Designing a Minibinder for a Tail Fiber Assembly Protein

A single tryptophan sits among tyrosines and charged side chains in a helical site on the target, a tail fiber assembly protein. All structures and binding effects here are computed estimates, untested by experiment.

Target sequence: MYNEYEPHVLGEVCTVYFSKDNPSEYQVFPEPTDLENWYVYQTTDTRELNGKSYDPSTGGLVDTLVPRETIQALRSEAYKNEADHLYMDAQYDIRTGKKTEDEAYKPWLEKVAEIKSRFPFND

Starting binder: MSEEEKELVEEYKEKNGEFSQELEKIVNALLSVDPDELIKNAEKLSGEPMSEETAEFLRKLAELIKKQ

Predicted complex (target, then binder):
């Protein structure tokens, strides 16, 4: 006895509707009643939609841009866990005379740069 | 440090992980410095805002120091 799976028909065209207000959002079903507010895209493999937005300038898909606020939140969490203690250590070293400013800030600034490269803005 | 300052330091330490040096020693070295200047300096040097948790910690510490 087979489970209640729906057979996948590979290569069958599937119509996908991308919102004009937010081209990262789409639905396959139901067909929208207000088609003027949707881009129509056809695909034979809905897995290509993962992480993609419709690009009306080409009629194709582009990687979804992560919102600036989300990048800022990811960076802030990383600064909290990985960088802020290095800044605080640097302040201690500078003010107690153990290191020059350049020597003390170097590990902190390197970590900040690494975090920025890990979570870049898409500008 | 006052009991209020020690409590604030312990809350921050619990939420923000391990420091290479004891946080209390770091804070004691900073008591003569305006924490708003520390926050501004970090943003100037790195080009990024400090984490909100650390910035709030420094601001609360500055308020407690002013009450002394």
């Amino acid at each position: 006895m087979y489970n209640e799976y729906e057979p996948h028909v590979l290569g069958e065209v599937c119509t996908v509707y991308f919102s004009k207000d937010n081209p990262s959002e789409y639905q396959v079903f139901p067909e929208p009643t207000d088609l003027e507010n949707w881009y129509v895209y056809q695909t034979t493999d809905t897995r290509e939609l993962n992480g993609k937005s419709y690009d009306p300038s080409t009629g194709g898909l582009v990687d979804t841009l992560v919102p600036r606020e989300t990048i800022q939140a990811l960076r802030s969490e990383a600064y909290k866990n990985e960088a802020d203690h290095l800044y605080m250590d640097a302040q201690y070293d500078i003010r107690t005379g153990k290191k020059t400013e350049d020597e003390a800030y170097k590990p902190w600034l390197e970590k900040v740069a690494e975090i920025k490269s890990r979570f870049p803005f898409n500008d | 440090m006052s009991e209020e300052e020690k409590e604030l330091v312990e809350e921050y330490k619990e939420k923000n992980g391990e420091f290479s040096q004891e946080l209390e020693k770091i804070v004691n070295a900073l008591l003569s410095v305006d924490p708003d200047e520390l926050i501004k300096n970090a943003e100037k040097l790195s080009g990024e805002p400090m984490s909100e948790e650390t910035a709030e910690f420094l601001r609360k510490l500055a308020e407690l120091i002013k009450k002394q």

Every substitution is in the 68-residue binder, and residues numbered 75 or higher belong to the target. Each step starts from the parent, the best design so far.

Q: Do glutamate 48 to tryptophan and leucine 58 to isoleucine help or harm binding?

A: They are predicted to harm it, so the parent stays. Loop residue Glu48 forms a salt bridge with target Arg75 and rests against Tyr79 and Lys116, whereas uncharged tryptophan only grazes Arg75. In helix 4, Ile58 loosens the packing on Met88. Either loss could matter.

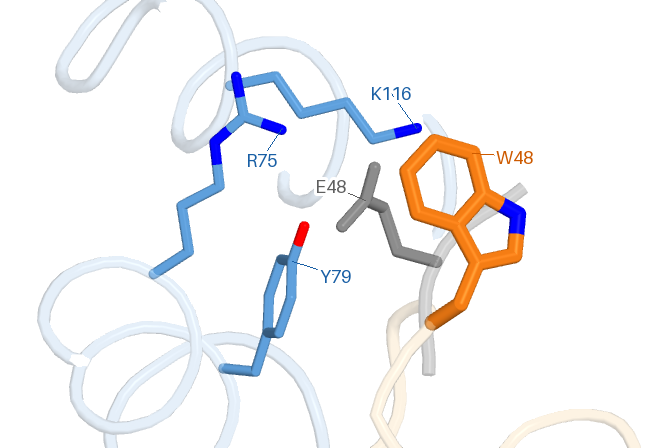
Glutamate 48 to tryptophan near Arg75, Tyr79 and Lys116, with the old side chain gray, the new one orange and target residues blue. Here and below, any dashes link polar atoms that lie close in one sampled model; the description keeps to bonds found in a majority of the models.

Q: How would asparagine 41 to methionine and threonine 54 to serine change the interaction?

A: They would likely weaken it greatly, and are dropped. Asn41 in helix 3 hydrogen-bonds to target Tyr87 and Tyr105, and Thr54 in helix 4 to Asp84. Methionine lacks the amide and serine the methyl group, but the variant cannot be placed reliably, so the cause is uncertain.

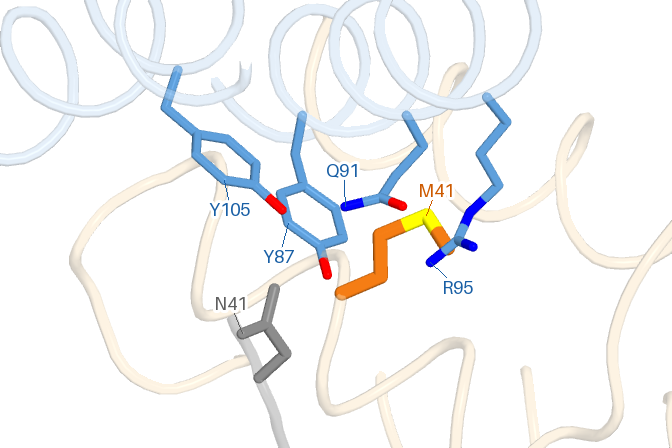
Asparagine 41 to methionine, overlaid on the parent's pose near target Tyr87 and Tyr105.

Q: Would glutamate 18 to asparagine and glutamate 48 to aspartate disrupt binding?

A: No, predicted binding improves, and this becomes the parent. Asp48 keeps the Arg75 salt bridge and adds a hydrogen bond to Tyr79, suggesting that the shorter acid fits better. Loop position 18 only brushes His85 before and after, though it may contribute.

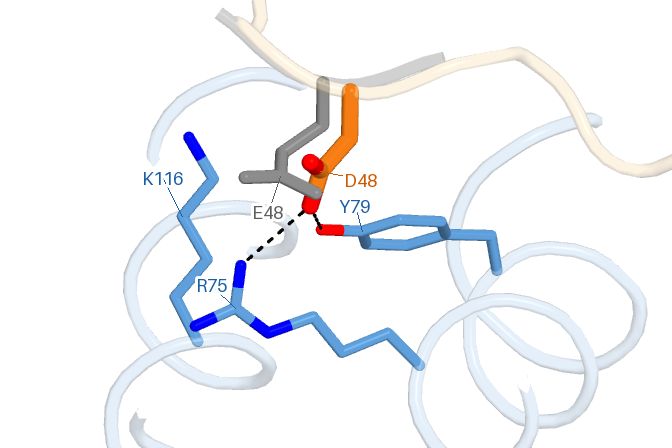
Glutamate 48 to aspartate beside target Arg75, Tyr79 and Lys116.

Q: Could lysine 25 to histidine and threonine 54 to valine weaken the interaction?

A: Yes, a large loss is predicted, and neither is kept. Valine resembles threonine in shape and still touches Asp84, but has no hydroxyl to hydrogen-bond with it. That is a plausible cause, although His25 in helix 2 also gives up most of lysine's contact with Tyr92.

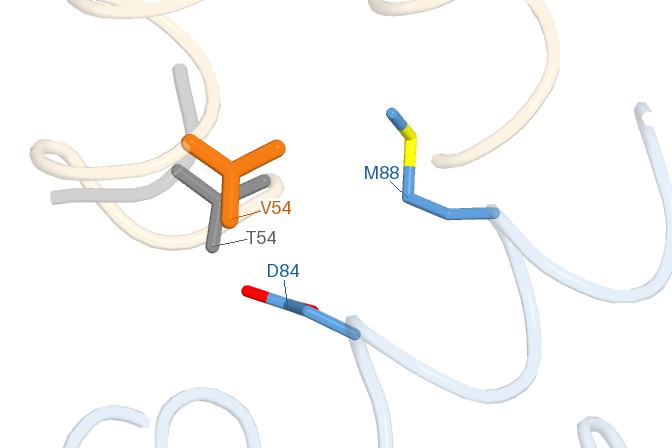
Threonine 54 to valine beside target Asp84 and Met88.

Q: Do leucine 30 to phenylalanine and alanine 42 to phenylalanine leave binding unchanged?

A: Yes, modelled binding is about the same, and the parent stays. Phe30 in helix 2 adds Met88 to its Gln91 contact. Phe42 in helix 3 remains against Tyr87 and Trp108 and gains a backbone hydrogen bond to Tyr87, while Asn41 loses its own bond there. Gains and losses may cancel.

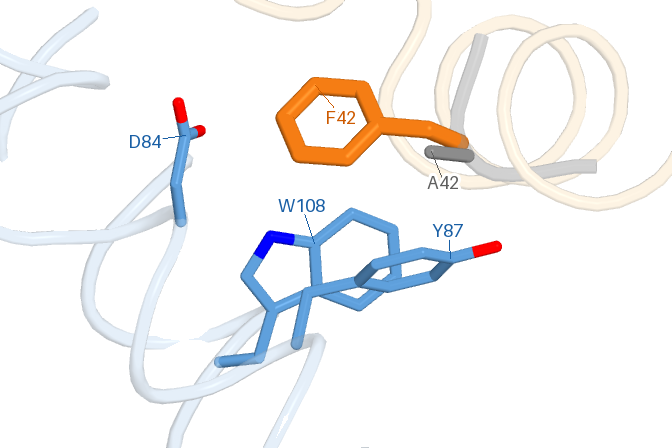
Alanine 42 to phenylalanine beside target Asp84, Tyr87 and Trp108.

Q: Do asparagine 16 to glutamate and leucine 30 to glutamine help or harm binding?

A: Neither, really, by prediction, so they are set aside. Loop residue Glu16 adds a salt bridge to its Lys80 contact. Gln30 lets go of Gln91, however, and helix 2 loses some packing on Met88 and Tyr92, perhaps offsetting the gain.

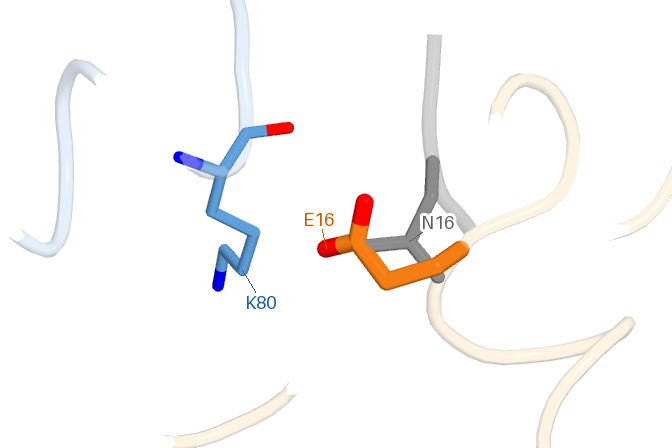
Asparagine 16 to glutamate beside target Lys80.

Q: How would asparagine 16 to valine and glutamate 22 to lysine change the interaction?

A: They are expected to strengthen it, and both carry forward. Loop residue Glu22 has no steady partner, whereas Lys22 lies against Tyr92 and pairs with Asp93, so a positive charge may suit this spot. Val16 still touches Lys80, and the neighboring Gly17 backbone gains a hydrogen bond to Asn81.

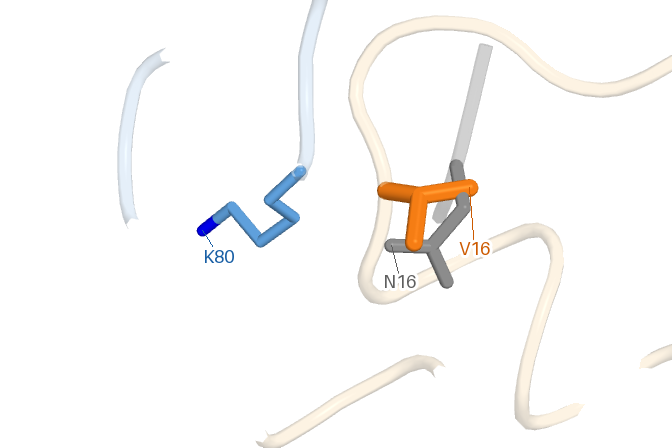
Asparagine 16 to valine beside target Lys80.

Q: Would leucine 30 to glutamate and serine 51 to tyrosine disrupt binding?

A: Yes, severely in the prediction, so the parent stands. In this parent Leu30 leans on Arg95, while loop residue Ser51 hydrogen-bonds to Asp84 through both backbone and side chain. Tyrosine may be too bulky for that arrangement, but no dependable pose is available to confirm it.

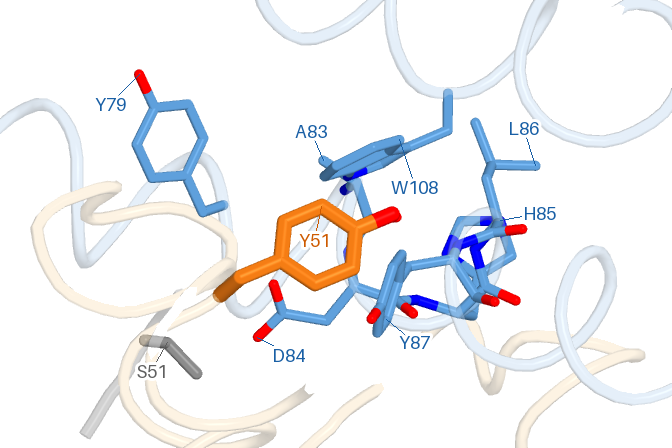
Serine 51 to tyrosine, overlaid on the parent's pose near target Tyr79, Asp84, Tyr87 and Trp108.

Q: Could glycine 17 to tyrosine and isoleucine 26 to glutamate weaken the interaction?

A: Yes, computed binding falls sharply, and both are discarded. Tyr17 loses the backbone bond to Asn81, perhaps because the loop needs glycine's flexibility. In helix 2, Ile26 covers Met88 and Tyr92, while charged glutamate keeps only Tyr92. The bond from binder Ser20 to Asp89 also disappears.

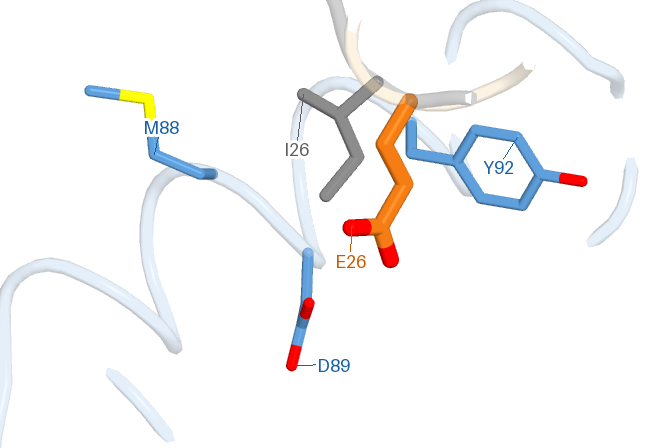
Isoleucine 26 to glutamate beside target Met88, Asp89 and Tyr92.

Q: Do isoleucine 26 to phenylalanine and leucine 45 to valine leave binding unchanged?

A: No, predicted binding goes down, and the parent stays. Phe26 holds Met88 but loses Tyr92, suggesting that shape matters as well as hydrophobicity. Val45 in helix 3 keeps Tyr105 and Trp108 and adds Leu109, while binder residues 16 to 18 lose contacts.

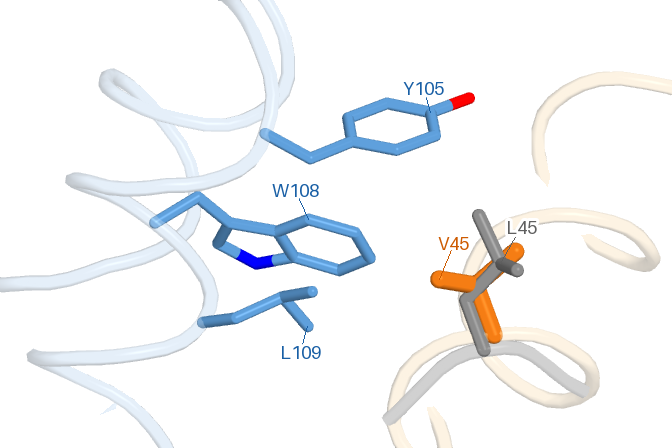
Leucine 45 to valine beside target Tyr105, Trp108 and Leu109.

Q: Do alanine 29 to leucine and serine 32 to glycine help or harm binding?

A: They help in the model, giving a new parent. Ala29 in helix 2 scarcely reaches Tyr92 and Arg95, whereas leucine settles against both and Thr96, probably filling spare room. The gain comes despite losing the Lys22 salt bridge. Loop position 32 has no steady contact either way, so any effect there is presumably indirect.

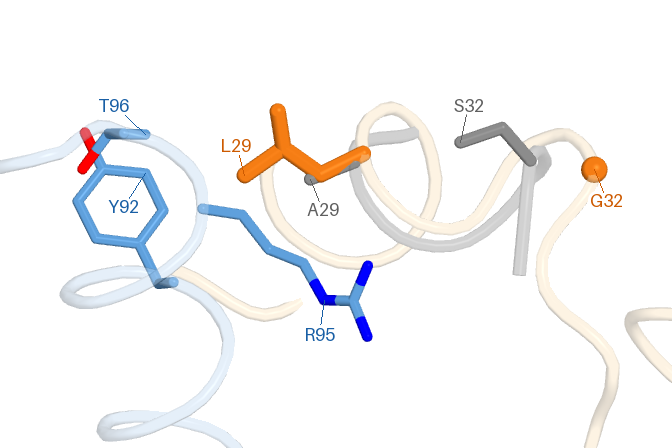
Alanine 29 to leucine and serine 32 to glycine, with target Tyr92, Arg95 and Thr96.

Q: How would lysine 15 to aspartate and threonine 54 to tyrosine change the interaction?

A: They are predicted to weaken it greatly, and are dropped. Lys15 in helix 1 only skims Lys80, so suspicion falls on Thr54, whose close hydrogen bond to Asp84 a large ring could hardly reproduce. The variant's placement is too uncertain to check this.

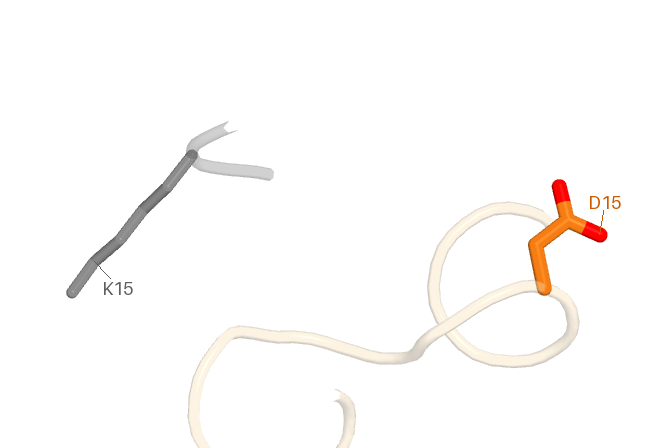
Lysine 15 to aspartate, overlaid on the parent's pose, with no target residue close enough to draw.

Q: Would isoleucine 26 to arginine and leucine 38 to alanine disrupt binding?

A: Yes, modelled binding suffers, so the parent remains. Arg26 leaves Met88 and hardly meets Tyr92. Ala38 in helix 3 retains the backbone bond to Tyr87 but lacks leucine's reach to Gln91. Lost packing at either position could be responsible.

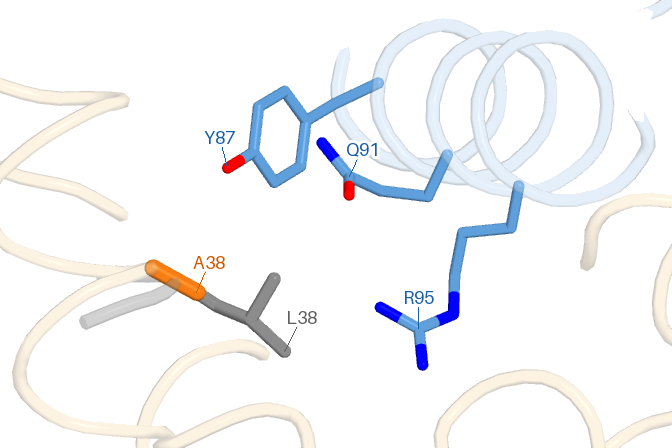
Leucine 38 to alanine beside target Tyr87, Gln91 and Arg95.

Q: Could asparagine 18 to tyrosine and serine 51 to glutamate weaken the interaction?

A: Yes, a steep drop is expected, and neither is retained. The parent's Asn18 hydrogen-bonds to the Asn81 backbone and touches His85, and tyrosine removes its amide. Glu51 would bring negative charge toward Asp84. Without a trustworthy pose, both explanations are tentative.

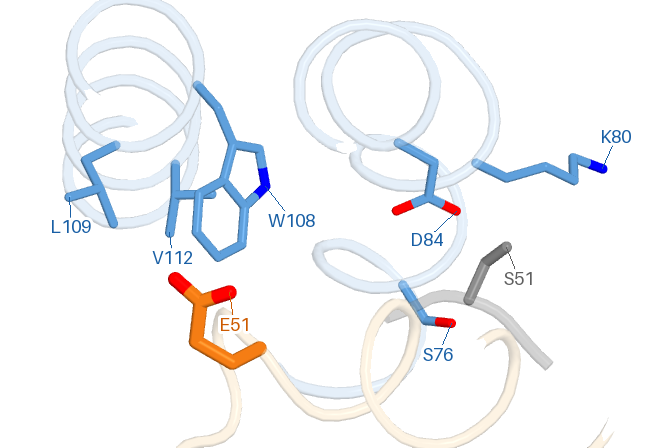
Serine 51 to glutamate, overlaid on the parent's pose near target Lys80, Asp84 and Trp108.

Q: Do valine 16 to asparagine and lysine 22 to asparagine leave binding unchanged?

A: No, computed binding declines, and the parent stays. The positions still touch Lys80 and Tyr92 respectively, so their own contacts do not explain it. Losses elsewhere may contribute, including Gly17 with Asn81 and Leu29 with Thr96.

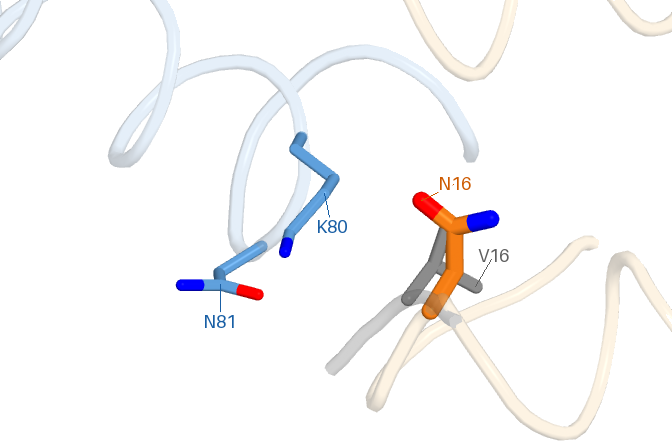
Valine 16 to asparagine beside target Lys80 and Asn81.

Q: Do isoleucine 26 to glutamate and leucine 58 to phenylalanine help or harm binding?

A: They harm predicted binding and are not kept. Glu26 maintains contact with Met88 and Tyr92 and even hydrogen-bonds to the Asp89 backbone, but sits near that residue's negative charge. Repulsion may outweigh the new bond. Phe58 rests on Met88 as leucine does.

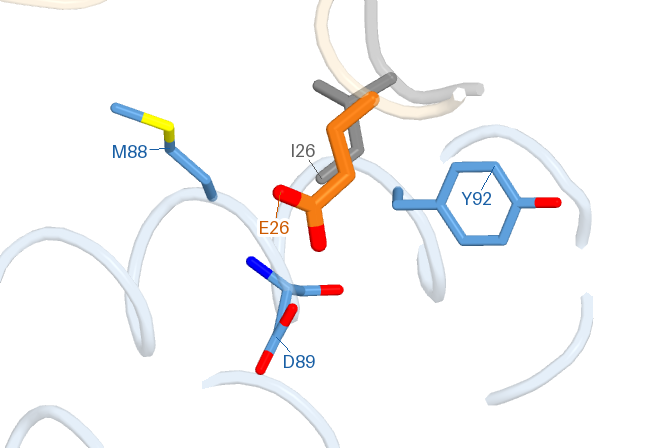
Isoleucine 26 to glutamate with target Met88, Asp89 and Tyr92.

Q: How would phenylalanine 19 to glutamine and serine 51 to valine change the interaction?

A: They are expected to weaken it greatly, so the parent holds. Loop residue Phe19 only brushes His85, while valine removes the hydroxyl that Ser51 offers Asp84. The hydroxyl seems the likelier cause, though the variant has no reliable pose.

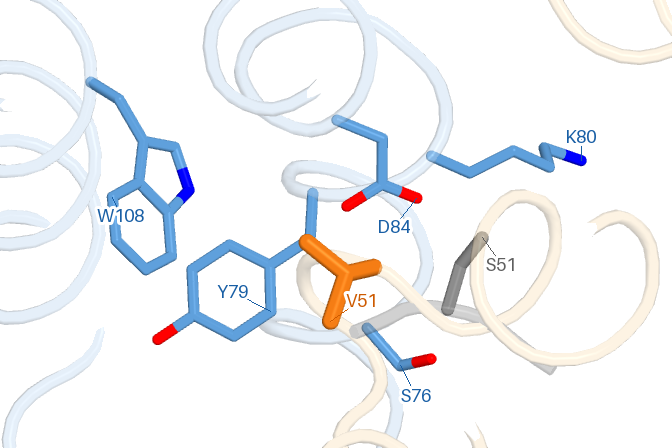
Serine 51 to valine, overlaid on the parent's pose near target Tyr79, Lys80 and Asp84.

Q: Would asparagine 18 to glutamate and glycine 32 to serine disrupt binding?

A: Yes, predicted binding weakens, and both are dropped. Glu18 loses Asn81 and His85, and binder Val16, Gly17 and Ser20 lose contacts too, suggesting that asparagine helps seat this loop. Position 32 still has no steady partner.

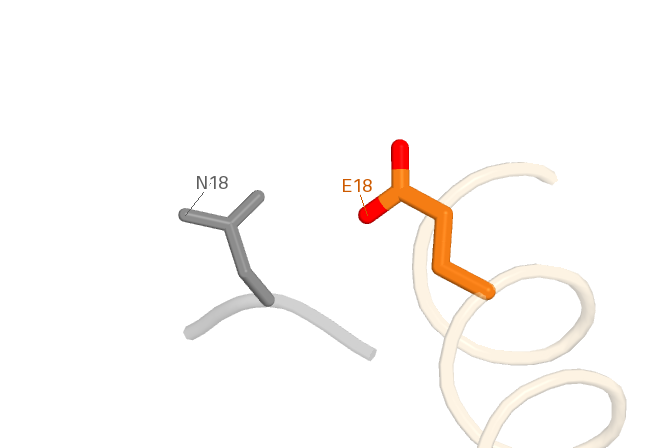
Asparagine 18 to glutamate, with the parent overlaid on the new pose and no target residue close enough to draw.

The best design comes from step 11 and is predicted to bind far better than the start, with a confidently modelled interface. It carries Val16, Asn18, Lys22, Leu29, Gly32 and Asp48.

Final binder: MSEEEKELVEEYKEKVGNFSQKLEKIVNLLLGVDPDELIKNAEKLSGDPMSEETAEFLRKLAELIKKQ

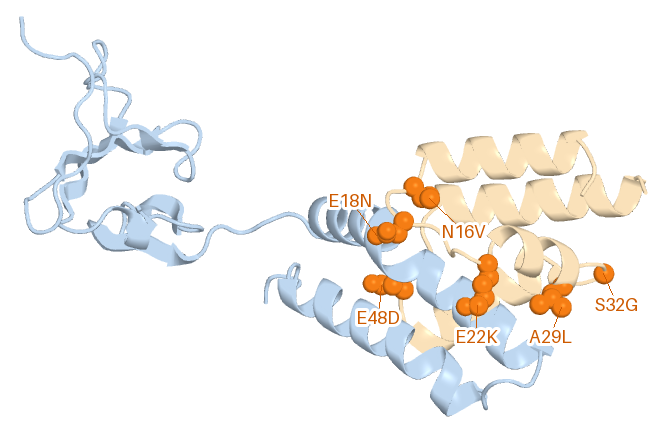
The final complex, with the target pale blue, the binder pale orange and side chains that differ from the start as orange spheres.

Because substitutions come in pairs, each position's preference is an inference. The predictions most strongly favor keeping the small hydroxyl side chains of binder Ser51 and Thr54 against target Asp84, since every pair altering either fares far worse. They favor aliphatic Ile26 and Leu29 across target Met88, Tyr92, Arg95 and Thr96, and a short acid at binder position 48 for Arg75 and Tyr79.

The favored design also keeps binder Leu38, Asn41, Ala42, Leu45 and Ser46, which bring packing and hydrogen bonds to the patch around target Tyr87, Tyr105 and Trp108. Its loop sets Val16, flexible Gly17 and the Asn18 amide along target Lys80, Asn81 and His85, with Lys22 on Tyr92. The predictions argue against charge or an aromatic ring at binder position 26, tryptophan at 48, tyrosine or glutamate at 18, and added bulk or a missing hydroxyl at 51 and 54.